# Nanobody substitutions at the surface of a Bifidobacterium LytR/AlgR family response regulator

Target sequence: MRIPLADIRYLDVRRNYVTVHADRDYTVKRPLGEFEAELGDGFCRVGRAMIVNLRRIRCVGRSSVQLTDGTTLPLPRGAYEPLNRAIIDQT

Starting nanobody (VHH) sequence: EVQLVESGGGQVETGGSLRLSCQASGSISSIGMMAWFRQRPGKEREFVATIQIMDGGTTYGSSVKGRFTISRDNAKSTVYLQMNSLKPEDTAVYYCYAWLAGRHSWGQGTQVTVSS

The site on this transcription factor spanned the target's L54–R62 stretch, made of loops and a short strand, and a helical face carrying N84, I87 and I88, with T91 just beyond. In the starting complex, the nanobody's CDR1 and CDR2 lay along the stretch, while CDR2, CDR3 and framework residues F37 and F47 covered the helical side.

All structures and binding outcomes here were predicted from models, and none was measured. Residues were numbered sequentially along each chain, without an antibody numbering scheme. Each design was built on, and compared with, the best so far, called the working design.

## The loops along the target's L54–R62 stretch

S29T+G57V, compared with the starting nanobody, was predicted to reduce affinity. Binder S29 had formed a backbone hydrogen bond to target R58, and binder G57 had grazed target Y80. Both new residues were β-branched and could have restricted their loops, but the variant could not be placed reliably, and neither could be blamed alone.

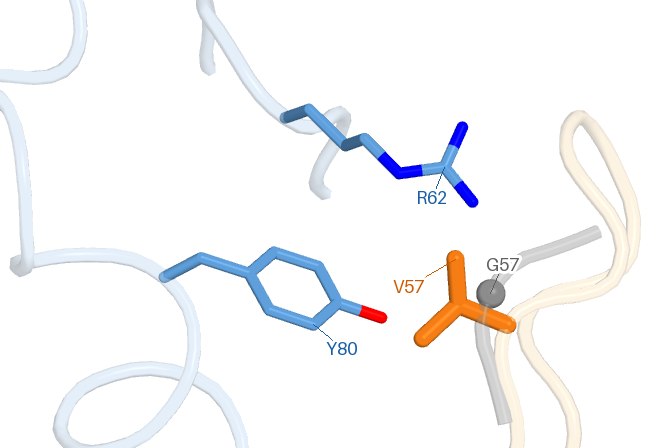
G57V near target R62 and Y80, with the old side chain in gray, the new one in orange and target residues in blue. Each close-up shows one of several predicted models, with close polar atoms joined by dashes; the text goes by what most predictions agree on, which may be fewer bonds.

Against the working design, D55K+W99Y likely lost on binding. Binder D55 had rested on target G61 and hydrogen-bonded to the backbone of target R62, while binder W99 had contacted target L54 and I87 and bonded to the backbone of target I57. The variant had no dependable pose. A charge reversal beside an arginine was a plausible liability, though its effect was not separated from that of the smaller ring.

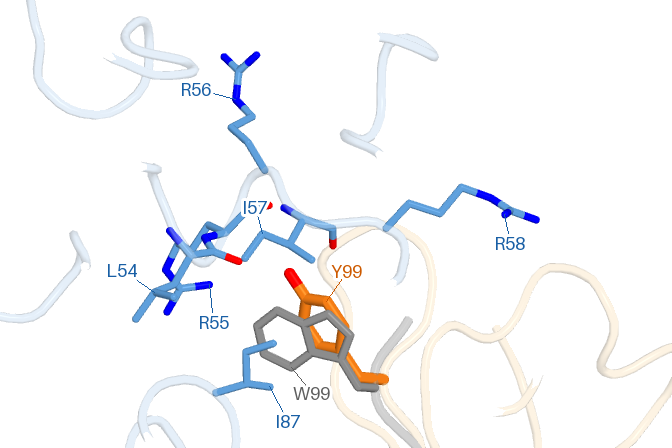
W99Y, with the variant laid onto the earlier design's pose, among target L54–R58 and I87.

When T58Y was modeled, the complex was destabilized. Binder T58 had made no persistent target contact and the variant's placement was uncertain, so the contacts did not explain the loss.

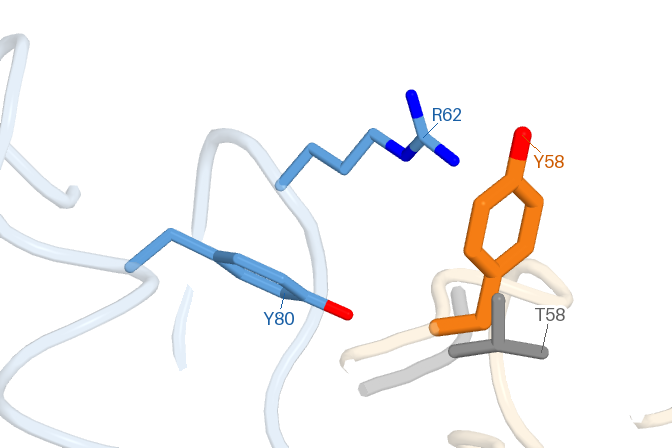
T58Y with target R62 and Y80.

With G32A in place, predicted binding fell. Binder G32 had lightly touched target R58 and C59, and adding only a methyl group left the model without a well-defined pose.

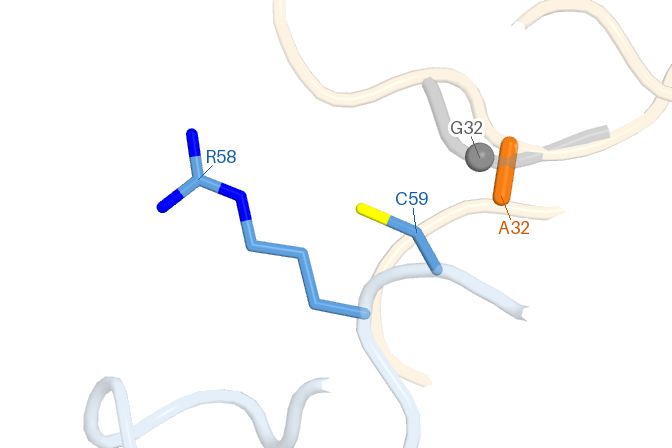
G32A beside target R58 and C59.

Given G32S, the nanobody was expected to be a looser partner, again with no reliable placement. Because small polar and nonpolar side chains both fared poorly, the position probably lacked room near target R58 and C59 or required a backbone shape suited to glycine.

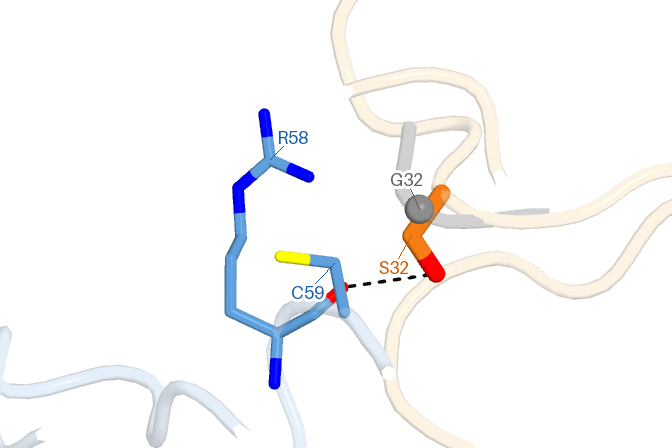
G32S beside target R58 and C59.

The computed outcome of I53E was essentially no change in engagement. Neither isoleucine nor glutamate held a steady target contact in this background, and the starting sequence remained the working design.

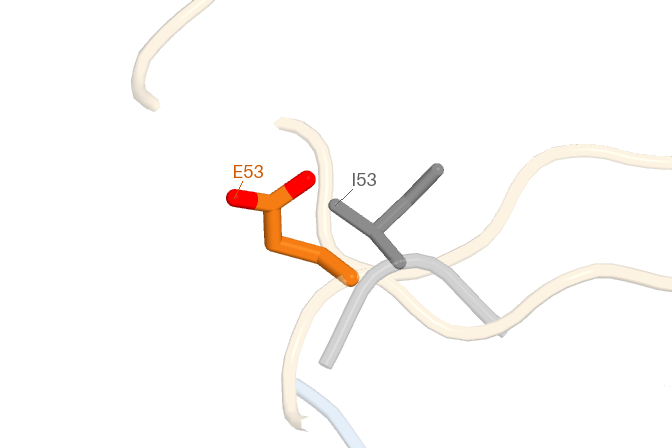
I53E, with no target residue close enough to be drawn.

S30G was predicted to reduce affinity. Binder S30 had only brushed target R58, and the glycine variant could not be positioned with confidence. Added flexibility in CDR1 may have mattered more than that faint contact.

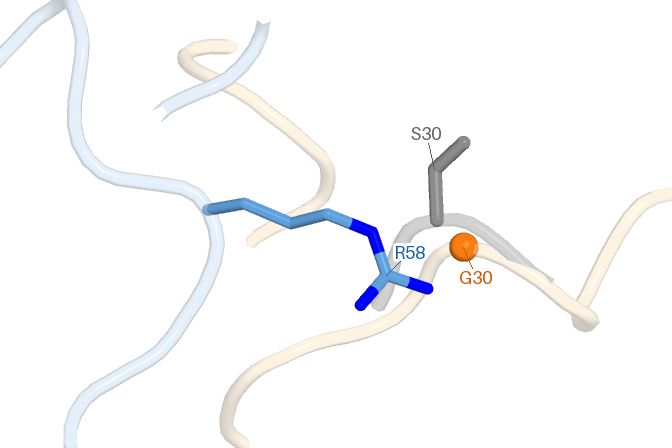
S30G near target R58.

## CDR3 and the CDR2 tip

H104P likely won on binding and became the working design. Proline lay against target T91, as histidine had, while binder W99 lost its contact with target L54. The contacts offered no clear reason for the gain, although proline may have helped to fix the shape of CDR3.

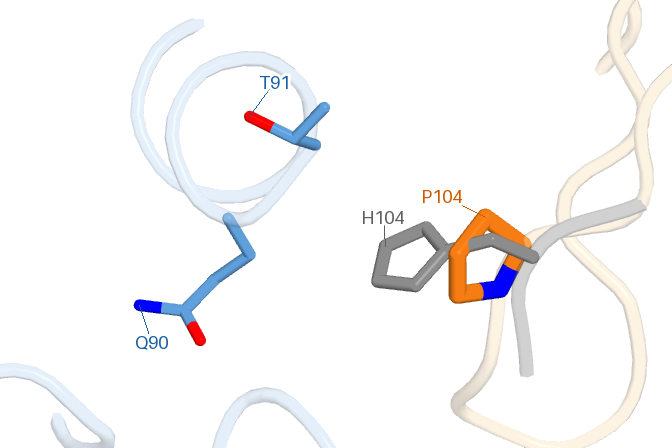
H104P beside target Q90 and T91.

When I53E+W99Y was modeled, the complex was stabilized, and both substitutions were carried forward. Binder position 53, previously without a steady partner, now formed a salt bridge with target R58. Binder Y99 kept the contact with target I87 but hydrogen-bonded to the backbone of target L54 instead of I57. Elsewhere, binder I31 gained a backbone hydrogen bond to target R58, binder M33 met target I87, and binder M54 reached target Q66. Since I53E alone had been neutral, its salt bridge apparently depended on binder Y99, P104 or both.

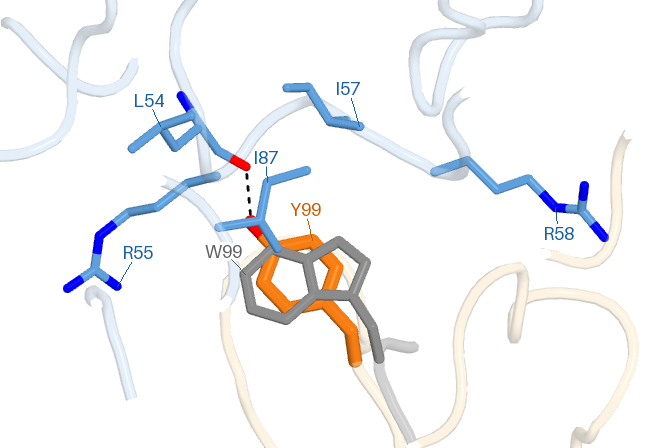
W99Y among target L54, R55, I57, R58 and I87.

With the reversion E53I in place, predicted binding fell sharply. Isoleucine could not pair with target R58, and no trustworthy pose remained. This isolated the glutamate as important in the new background, most likely through its charge.

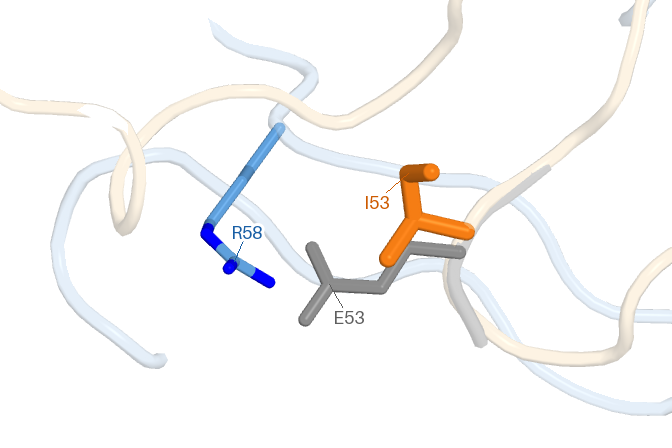
E53I near target R58.

## The CDR1 and CDR2 contacts around target R58 and G61

Carrying S30R+G32Q, the nanobody was expected to be a much looser partner. Binder S30 and G32 had both skimmed target R58, with G32 also near target C59, and the variant had no settled placement. Crowding at position 32 would fit the alanine and serine results, and the new arginine might have repelled target R58, but the two effects were not separated.

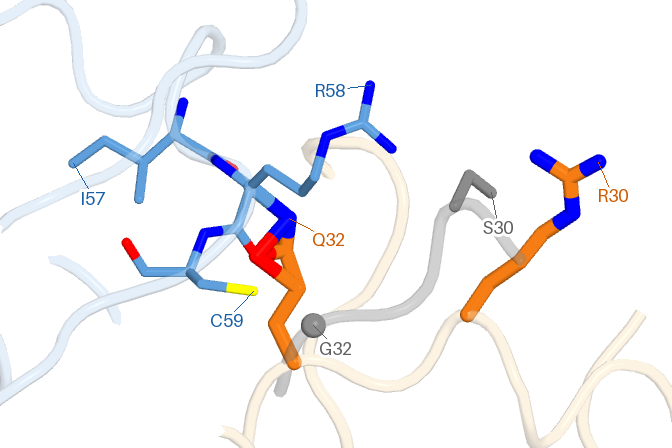
S30R+G32Q beside target I57, R58 and C59.

The computed outcome of D55V was a large loss of engagement. Binder D55 had lain against target G61 and bonded to the backbone of target R62, whereas the valine variant could not be docked reliably. Together with the earlier lysine variant, this suggested that the target loop favored a short, acidic hydrogen-bond acceptor.

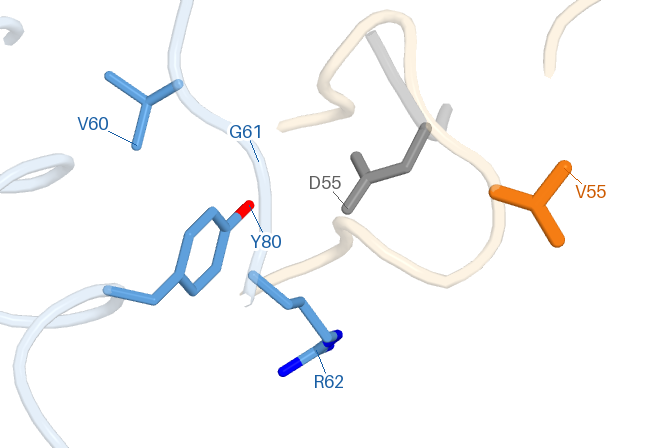
D55V with target V60, G61, R62 and Y80.

## The flanks at target R55 and I88–T91

T50I+A101H was predicted to enhance affinity, and the pair entered the working design. Binder I50 sat against target I88 as threonine had, offering a more hydrophobic partner. Binder A101 had only grazed target R55, I57 and T68, while the longer histidine bonded to the backbone of target R55 and lay against target R56 and T68. Binder M33 also gained contact with target I57. Either substitution, or both, could have supplied the benefit.

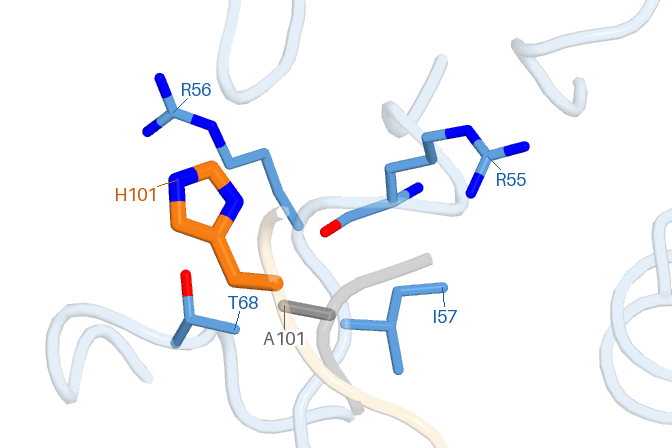
A101H among target R55, R56, I57 and T68.

Against the working design, Y97T likely won on binding, and it was retained. Binder Y97 had pressed against target T91, which the threonine scarcely reached. Binder P104 regained contact with target T91 and binder S30 gained a backbone hydrogen bond to target R58, while binder H101 lost contact with target T68. Removing the bulky ring may have let the surrounding loops seat better.

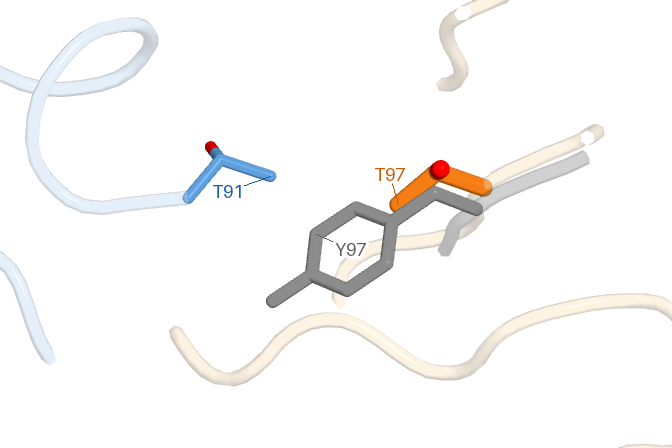
Y97T near target T91.

## The target's R58–V60 strand and adjoining helix

When I31V was modeled, the stability of the complex was about the same, and the working design kept isoleucine. The backbone hydrogen bond from binder I31 to target R58 gave way to a slight touch. That bond appeared dispensable, perhaps because neighboring CDR1 residues also held the arginine.

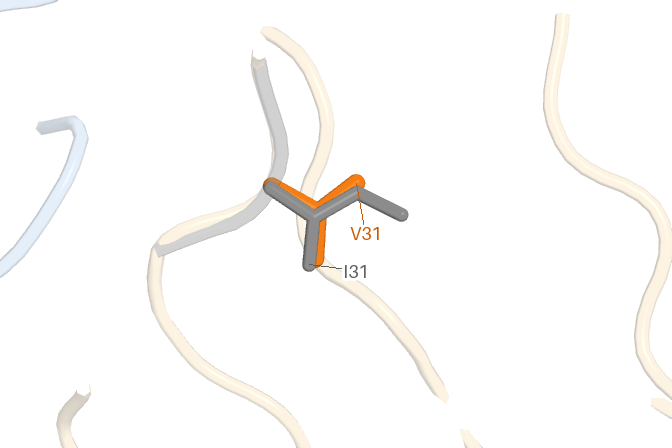
I31V, with no target residue close enough to be drawn.

With Q52H+T58Y in place, predicted binding fell steeply. Binder Q52 had rested on target V60 and hydrogen-bonded both to its backbone and to target N84; histidine kept only the bond to N84. Binder position 58 lost its faint contact with target Y80. The pose shifted, separating binder M54 from target Q66 and binder D55 from target G61 and R62. Histidine may have been unable to bridge strand and helix, but T58Y had already been unfavorable alone, so the loss could not be assigned to Q52H.

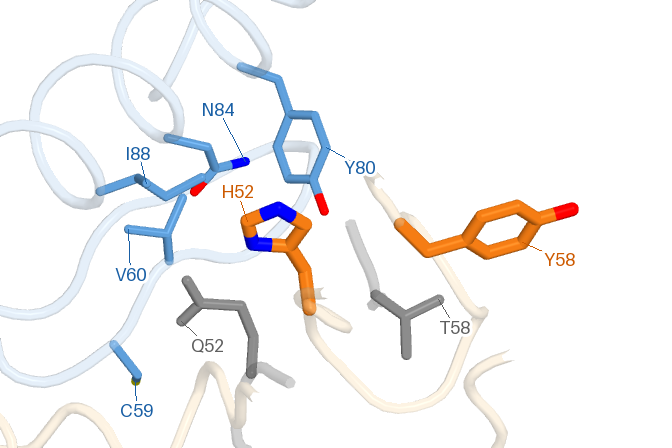
Q52H+T58Y with target C59, V60, Y80, N84 and I88.

## The assembled interface

The best design overall carried T50I+I53E+Y97T+W99Y+A101H+H104P. It had a confidently modeled interface and was predicted to bind far better than the starting nanobody.

Final sequence: EVQLVESGGGQVETGGSLRLSCQASGSISSIGMMAWFRQRPGKEREFVAIIQEMDGGTTYGSSVKGRFTISRDNAKSTVYLQMNSLKPEDTAVYYCTAYLHGRPSWGQGTQVTVSS

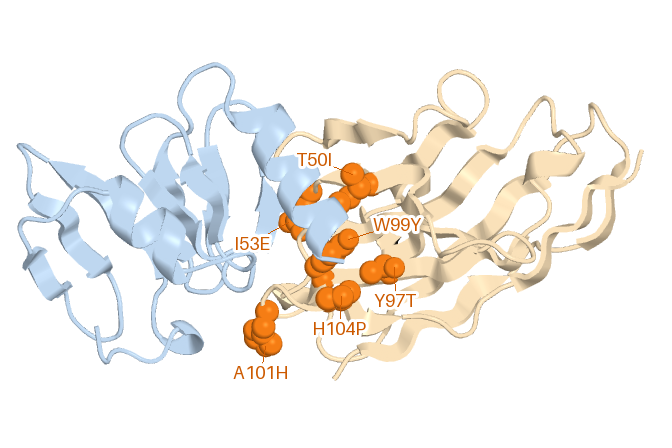
The whole final complex, with the target in pale blue, the binder in pale orange and side chains that differ from the start as orange spheres.

Some contacts changed along the way. In the final model, binder Y99 lay against target I87 and T91 and hydrogen-bonded to T91, while binder I50 and H101 were no longer among the main contacts. Binder R103 sat close to target R55, a like-charge pairing that was not tested.

The predictions favored a binder that held target R58 with the CDR1 backbone at positions 29–31 and a glutamate at 53, in the company of Y99 and P104. They favored glycine at 32, serine at 30 and aspartate at 55, against the target's G61–R62 loop. The best model also had binder Q52 linking target V60 to N84, binder M54 spread over target C59–G61 and S64–Q66, and nonpolar or aromatic binder residues (M33, F37, F47, Y99, P104 and W106) covering target I87, I88 and T91. Threonine was preferred to tyrosine at binder position 97, and I50 and H101 were favored as a pair. The models argued against adding a side chain at binder position 32, placing tyrosine at 58, or giving up the acidic residues at 53 and 55.